Editing a nanobody against a Micromonosporaceae transcriptional regulator

The target is a transcriptional regulator from Micromonosporaceae, possibly one domain of it: MAETLTALHGPTEGTVTLPRHLDWSGQAEYDLDRPARLASMYKVVLTEASTAEDLHTWLDADLLRRLWPTLWLPPQLRQRWEEAFPELAATRSNAA

The starting binder is a nanobody, numbered sequentially along its chain: QVQLQESGGGLVQAGGSLRLSCVASGRSISTLTNVWFRQAPGKERKFVAAITRRKITYAESVKGRFTISRDNAKNTVHLQMNSLKPEDTAVYYCHSVDPSRGEQYWGKGTQVTVSS

This is the structural model for those sequences.
């Protein structure tokens, strides 16, 4: 789990290549200027991160807040993040 | 291949200041994410501060006391550490990430010791 959302210092634009421990697919390049690819990278990092530093290195706080309402995540993972960072839960308060 | 070399560590009394430097060679740092971490003895490595092309972030424990900056002309990243506390005692590591290549680089670290 990340220490705080302000510790997230990942890239926000351009082409990103994830390291192998996060993405084994052989298609680890993501063009962050394309919304579907940005969302895909975030799902991969959130689901595959093994350390706080994986999250800090590859995610950005503003992008995470923006994407959060629409990301398709396992319910237990989503719950853990929203418990740790209530501001993420707030991004979904009107989604019902 | 990027090589990183930290300097500027040492012994300082609580309340004092130190300025760490990390000189990169092999390529320009202007497109990299540059990060400082620290590791106290017997503890896990912790994030301190980062500078990207777009923004600067800090760990909550150092916000307001530490300032990260970089000098692209000298290919150097700095960490200005003010109001130092004994809890800041650690080995400080420079870290660089090339997001486009998925590559990461680490320096060898520099010791900072803050006495009370």
């Amino acid at each position: 789990m990340a220490e705080t959302l302000t510790a997230l210092h990942g890239p926000t634009e351009g082409t990103v290549t994830l390291p192998r421990h996060l993405d084994w697919s052989g298609q680890a390049e993501y063009d962050l200027d394309r919304p579907a690819r940005l969302a895909s990278m975030y799902k991969v990092v959130l689901t595959e991160a093994s350390t706080a530093e994986d999250l800090h290195t590859w995610l950005d706080a503003d992008l995470l807040r923006r994407l959060w309402p629409t990301l398709w995540l396992p319910p237990q993972l989503r719950q853990r993040w929203e418990e740790a960072f209530p501001e993420l839960a707030a991004t979904r308060s009107n989604a019902a | 291949q990027v090589q990183l070399q930290e300097s500027g560590g040492g012994l300082v009394q609580a309340g004092g200041s130190l300025r760490l430097s990390c000189v990169a060679s092999g390529r320009s740092i202007s497109t990299l994410t540059n990060v400082w971490f620290r590791q106290a003895p017997g503890k896990e490595r912790k994030f301190v501060a980062a500078i990207t092309r777009r923004k600067i972030t800090y760990a909550e424990s150092v916000k307001g006391r530490f300032t990260i900056s970089r000098d692209n002309a000298k290919n150097t990243v700095h960490l200005q550490m003010n109001s130092l506390k004994p809890e800041d005692t650690a080995v400080y590591y420079c870290h660089s990430v090339d997001p486009s290549r998925g590559e990461q680089y680490w320096g060898k670290g520099t010791q900072v010791t803050v006495s009370s």

All structures and outcomes here are computed predictions rather than measurements, and real binding may differ.

1. Binder Arg53 and Arg54 form salt bridges with target Glu13, while binder Pro99 rests on target Pro11 and pairs backbones with Thr17. Is complex formation favoured or disfavoured by Arg53→Leu + Arg54→Ile + Pro99→Ile? Neither, as predicted; the start remains the running best. Both bridges vanish, Ile99 adds target Val16 and Trp58, and binder Phe47 gains a backbone hydrogen bond to target Glu3. Gains and losses may cancel.

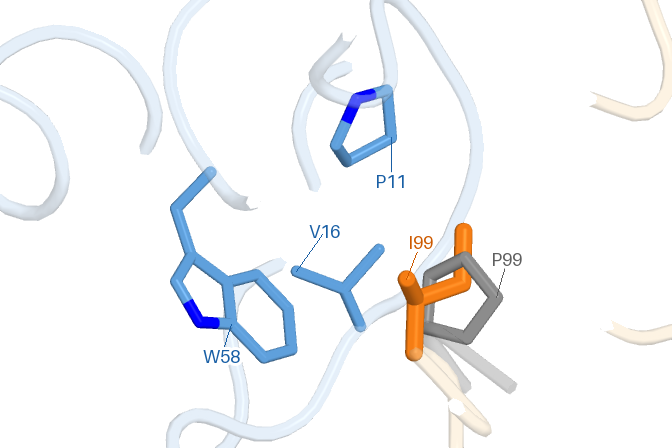
Pro99→Ile is shown with target Pro11, Val16 and Trp58, with the old side chain gray, the new one orange and target residues blue. The close-ups each come from a single predicted structure, whose polar contacts are dashed; a bond that most other predictions lack is treated as absent in the text.

2. Binder Ala50 sits against target His9. How does Ala50→Gly change binding? It sharply erodes predicted binding. No reliable bound arrangement emerges; losing the methyl group may leave a gap at His9 or loosen the binder's backbone.

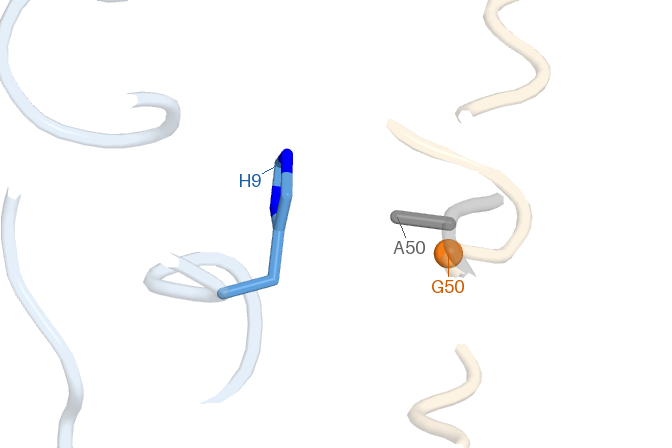
Ala50→Gly is shown beside target His9.

3. Binder Pro99 touches target Pro11 and bonds to the Thr17 backbone. Is Pro99→Ile alone bad news for binding? No, good news: predicted binding rises, and this becomes the running best. Ile99 keeps both contacts and adds target Val16 and Trp58. Covering this hydrophobic patch apparently outweighs losing binder Arg53's bridge to Glu13 and binder Val97's contact with Trp58.

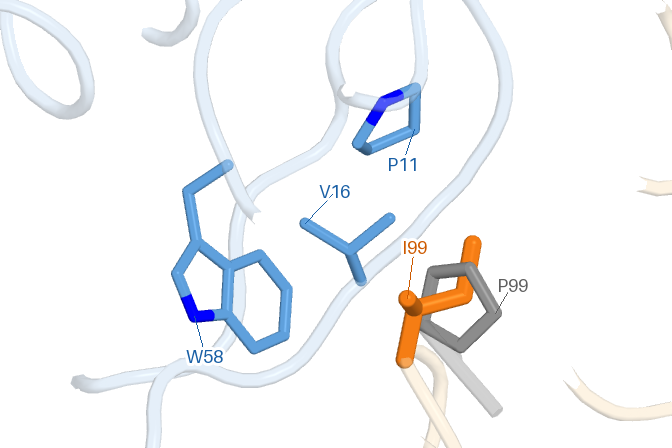
Pro99→Ile appears with target Pro11, Val16 and Trp58.

4. Binder Arg54 now hydrogen-bonds to target Thr12 and lies against it and Glu13. Does Arg54→Ser give the target a stronger partner than the running best? No, a predicted equivalent, so it is not kept. Serine makes no lasting contact, suggesting that arginine contributes little overall.

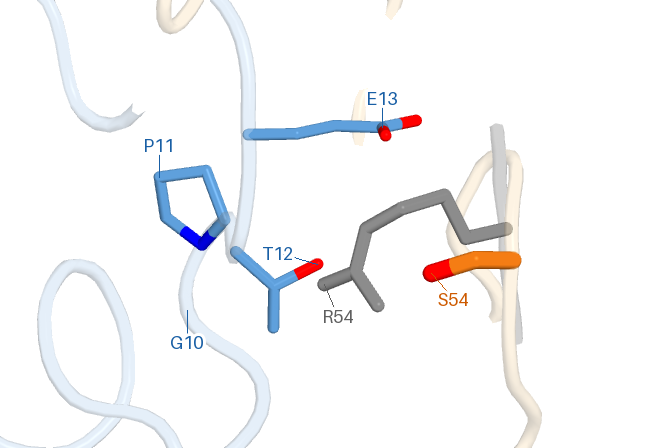
Arg54→Ser is shown near target Gly10 through Glu13.

5. Binder Thr33 grazes target His9. Does the nanobody bind better with Thr33→Ile? No, it is predicted to bind worse. Isoleucine only brushes target His9 and Thr57, and these faint contacts do not explain the decline.

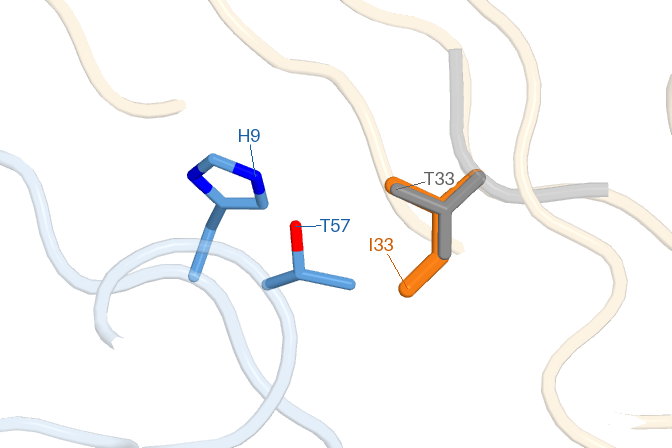
Thr33→Ile appears with target His9 and Thr57.

6. What does Thr33→Ser, at that same light contact with target His9, mean for engagement? Weaker engagement is predicted. Serine has no stable target contact, while binder Val97 regains target Trp58. Since larger and smaller replacements both lose ground, threonine may help shape the binder's own loop.

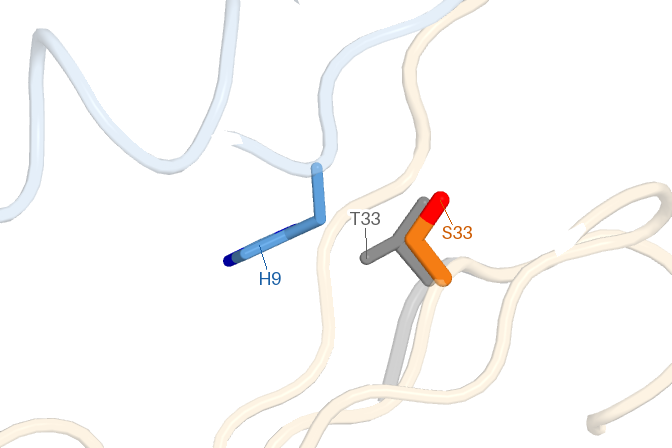
Thr33→Ser is drawn beside target His9.

7. Binder Arg101 just reaches target Thr17. Is complex formation favoured or disfavoured by Arg101→Ile? Neither; predicted formation is about the same, and the running best stands. Isoleucine is equally peripheral, which may be why. Elsewhere, binder Arg45 and Arg54 gain salt bridges to target Glu53 and Asp60 respectively, and binder Phe47 meets target His56, without evident benefit.

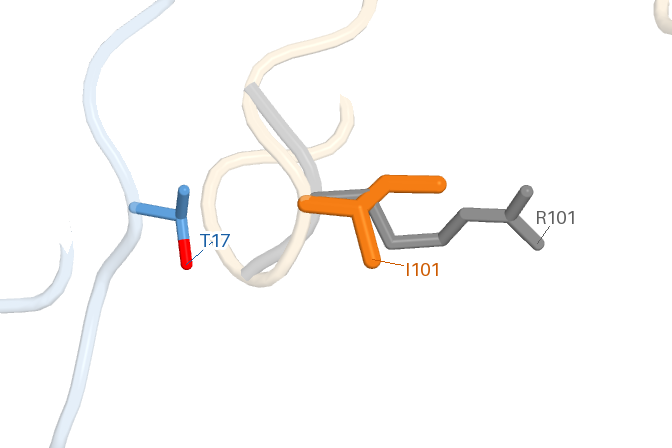
Arg101→Ile is shown with target Thr17.

8. Binder Tyr58 skims target Thr6, Val97 leans on target Thr57, and Ser100 makes a backbone hydrogen bond to target Thr17. How does Tyr58→Gln + Val97→Phe + Ser100→Gly change binding? It greatly erodes modelled binding, leaving the binder's placement uncertain. Phenylalanine might crowd the interface, or glycine slacken the loop, but this round cannot separate the edits.

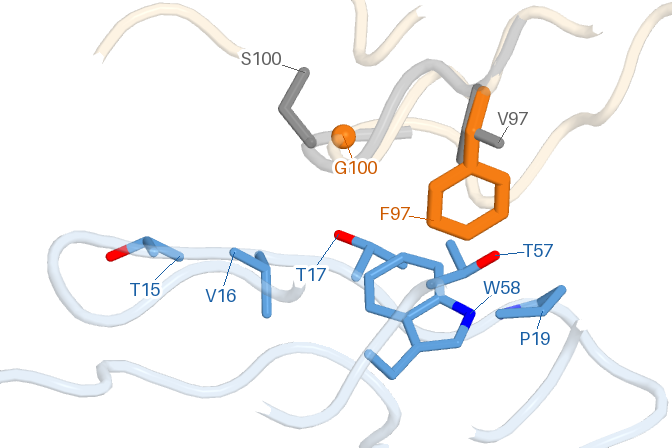
Val97→Phe + Ser100→Gly is overlaid on the earlier design's pose, near target Thr17, Thr57 and Trp58.

9. Binder Val35 contacts target His9, binder Thr57 brushes target Thr6 through His9, and binder Ser100 has its backbone bond to target Thr17. Is Val35→Thr + Thr57→Phe + Ser100→Trp bad news for binding? Yes, predicted binding suffers badly. No convincing complex forms, perhaps because the new aromatic rings lack room, though no single edit can be blamed.

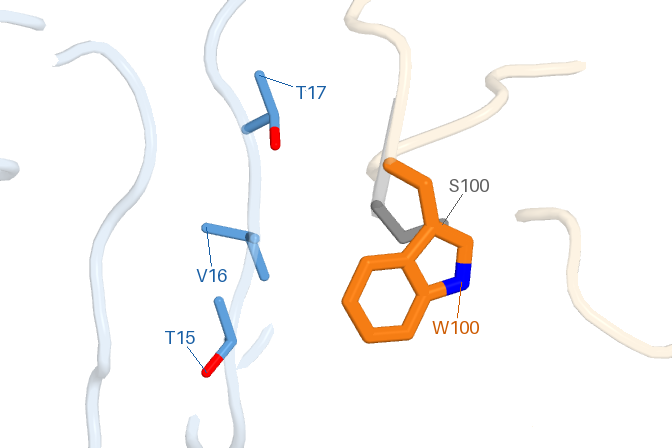
Ser100→Trp is overlaid on the earlier design's pose, beside target Thr15, Val16 and Thr17.

10. Binder Ile99 covers target Pro11, Val16 and Trp58. Does Ile99→Asn give the target a stronger partner? No, a weaker one is expected. Asparagine keeps Pro11, Trp58 and the backbone bond to target Thr17 but loses Val16. Binder Arg54 and Gly102 also lose hydrogen bonds, although Arg45 and Val97 gain contacts. A polar amide probably suits this greasy patch poorly.

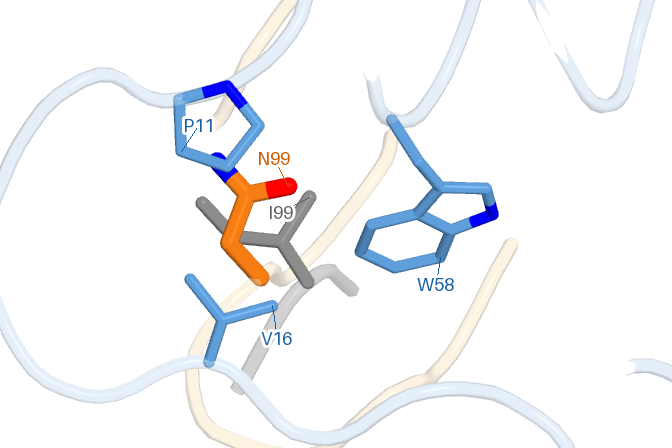
Ile99→Asn appears with target Pro11, Val16 and Trp58.

11. Does the nanobody bind better with Ala50→Leu, which enlarges a side chain lying against target His9? No, far worse in the prediction. The complex cannot be placed reliably, plausibly because leucine overfills the space beside the histidine.

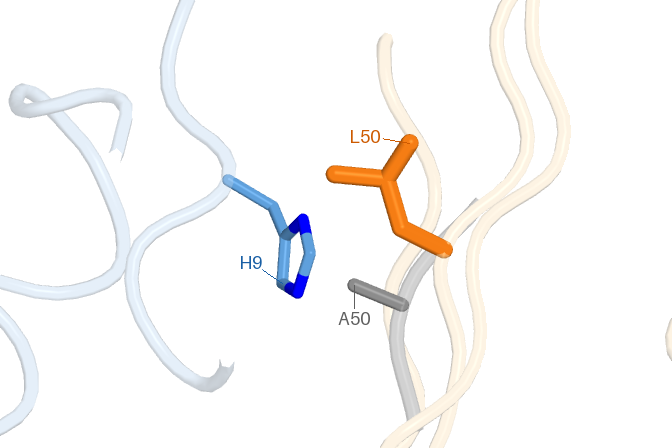
Ala50→Leu is drawn with target His9.

12. Binder Arg54 touches target Thr12 and Glu13, hydrogen-bonding to the former. What is the consequence of Arg54→Asn for engagement? Little change is predicted, and the edit is dropped. Asparagine only grazes both residues, while binder Phe47 picks up target His56 and binder Lys55 picks up target His9. Again, the arginine seems dispensable.

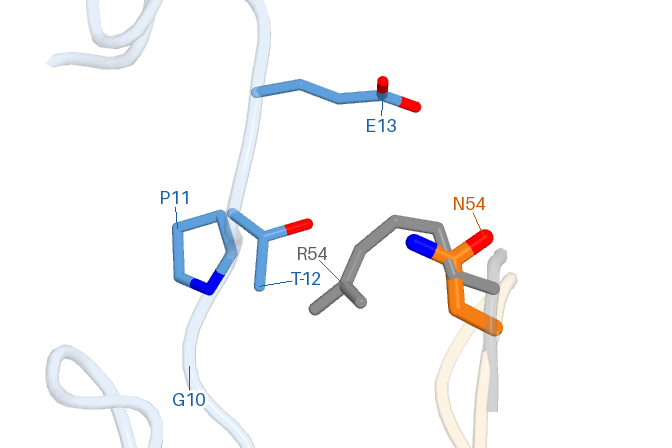
Arg54→Asn is shown near target Gly10 through Glu13.

13. Is complex formation favoured or disfavoured by Ala50→Gln, which replaces the methyl against target His9 with a longer, polar side chain? Strongly disfavoured, by prediction, with no dependable bound structure. Glycine, leucine and glutamine all fare poorly, suggesting a space that closely matches alanine.

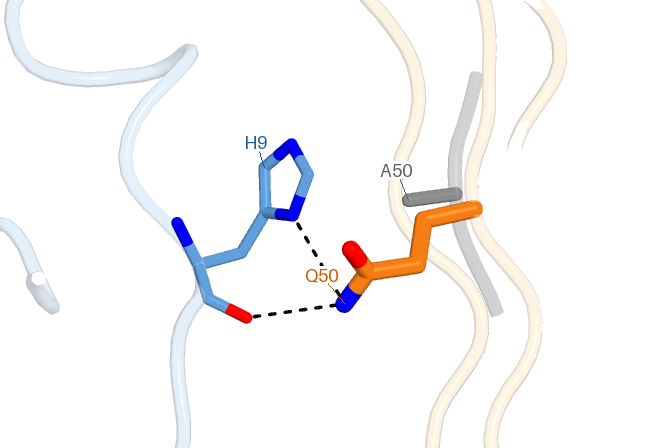
Ala50→Gln appears beside target His9.

14. Binder Tyr58 lightly touches target Thr6. How does Tyr58→Phe change binding? It leaves predicted binding much as it is, and the running best holds. Phenylalanine has no persistent target contact, so the tyrosine hydroxyl probably matters little.

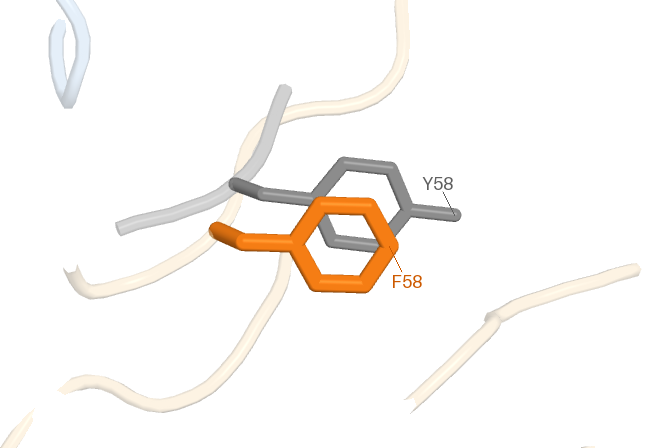
Tyr58→Phe is shown with no target residue near enough to draw.

15. Binder Val35 and Thr52 press against target His9, and binder Thr57 skims target Thr6 through His9. Is Val35→Thr + Thr52→His + Thr57→Lys bad news for binding? Yes, computed binding suffers. Thr35 hydrogen-bonds to His9, and Lys57 lies against His9, bonds to the target's Leu8 backbone and bridges to its Asp60. Binder Val97 regains target Trp58, but His52 disengages and binder Arg54 loses its bond to target Thr12. New polar contacts may not repay disturbed packing around His9, though the responsible edit is unclear.

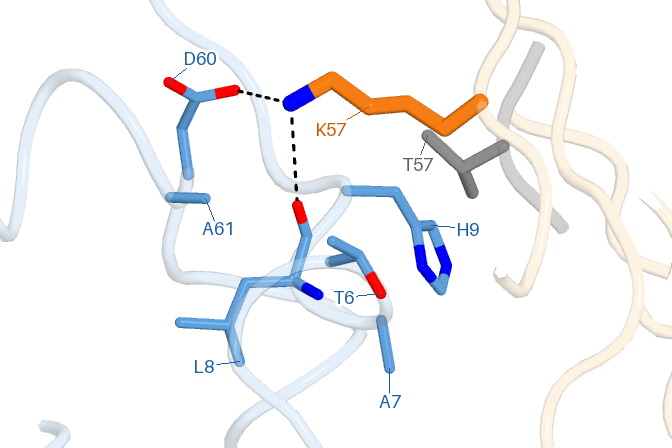
Thr57→Lys is drawn with target Thr6 through His9, Asp60 and Ala61.

16. Binder Arg54 still bonds to target Thr12 and rests against Glu13. Does Arg54→Glu give the target a stronger partner? Yes, a stronger one is predicted, and it becomes the running best. Glutamate nestles against target Pro11 and Thr12, hydrogen-bonding to both the backbone and side chain of Thr12. Binder Lys55 gains packing, and binder Thr57 a hydrogen bond, with target His9. The paired Thr12 bonds likely outweigh repulsion from nearby Glu13.

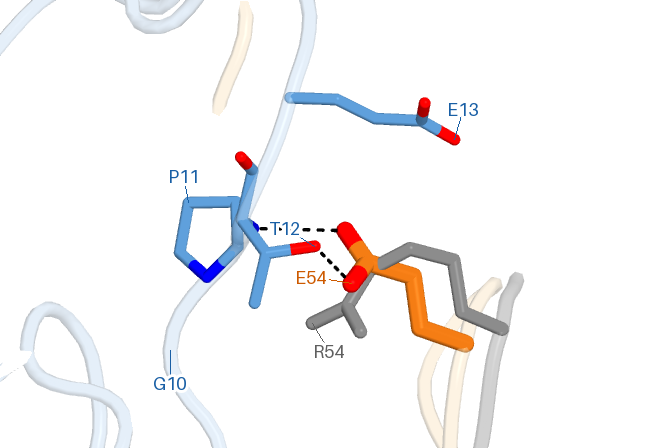
Arg54→Glu appears near target Gly10 through Glu13.

17. Binder Thr57 contacts target Ala7 and hydrogen-bonds to His9, binder His95 has no regular target partner, and binder Gln104 grazes target His21. Does the nanobody bind better with Thr57→Lys + His95→Arg + Gln104→Glu? Yes, it is predicted to, and all three join the running best. Lys57 keeps only packing against His9, Arg95 hydrogen-bonds to target Thr57, and Glu104 meets target Pro19, though close to the target's like-charged Asp54. Binder Phe47 and Lys55 add hydrogen bonds to target Glu3 and Gly10 respectively. A broader interface may explain the gain, but this round isolates no edit.

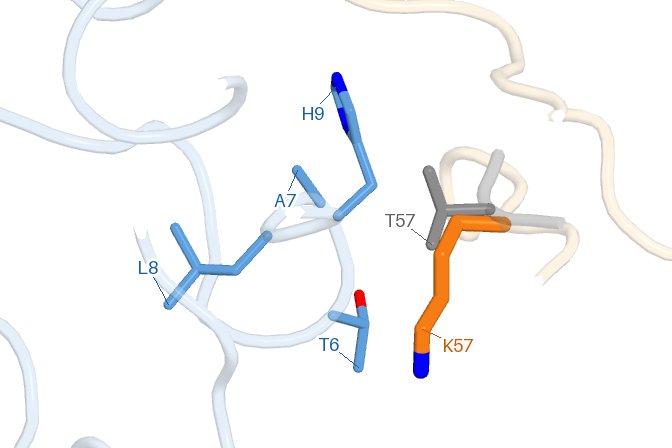
Thr57→Lys is shown with target Thr6 through His9.

18. Binder Ile99 covers target Pro11, Val16 and Trp58, and both it and Gly102 pair backbones with target Thr17; binder Glu104 rests on target Pro19. What does Ile99→Val + Gly102→Val + Glu104→Leu mean for engagement? Much weaker engagement is expected, and no trustworthy complex results. Valine might underfill the patch at 99 or strain a backbone shape that glycine allows at 102, but the effects cannot be separated.

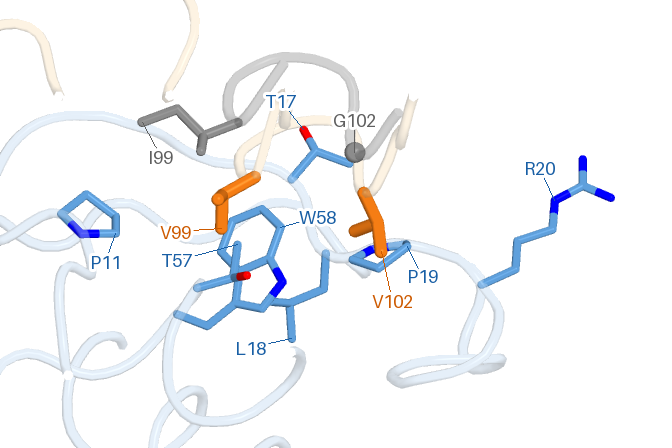
Ile99→Val + Gly102→Val is overlaid on the earlier design's pose, near target Pro11, Thr17, Pro19 and Trp58.

The overall best comes from round 17. It carries Arg54→Glu + Thr57→Lys + His95→Arg + Pro99→Ile + Gln104→Glu and is predicted to bind far better than the start, with a confidently modelled interface.

Its sequence is: QVQLQESGGGLVQAGGSLRLSCVASGRSISTLTNVWFRQAPGKERKFVAAITREKIKYAESVKGRFTISRDNAKNTVHLQMNSLKPEDTAVYYCRSVDISRGEEYWGKGTQVTVSS

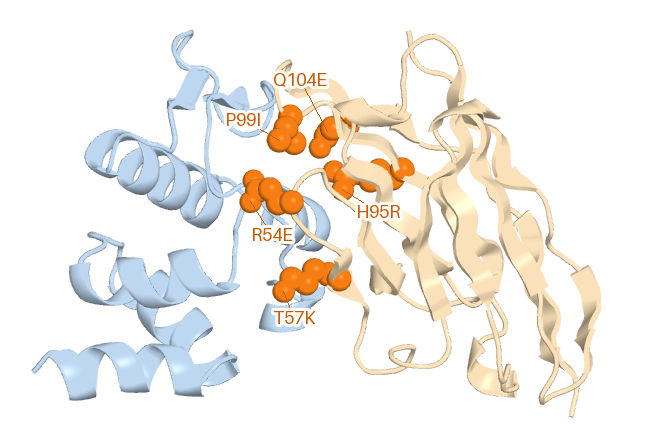
The whole final complex shows the target in pale blue and the binder in pale orange, with side chains that differ from the start as orange spheres.

What does this target want from a binder? The predictions favour a snug fit around target His9, supplied by binder Val35, Phe47, Ala50, Thr52, Lys55 and Lys57. They favour hydrophobic isoleucine at binder position 99 against target Pro11, Val16 and Trp58, with backbone bonds from binder positions 99, 100 and 102 to target Thr17. At binder position 54 they prefer glutamate, which accepts hydrogen bonds from target Thr12 despite the neighbouring negative charge. Binder Lys57, Arg95 and Glu104 are supported only as a set, and the edits tried alone at 58 and 101 make little difference.

The predictions argue against shrinking or enlarging binder Ala50, swapping Thr33 for isoleucine or serine, and putting a polar amide at 99. Combined edits that add bulk at binder positions 97, 100 or 102, or change 35 and 52 together, also merit caution.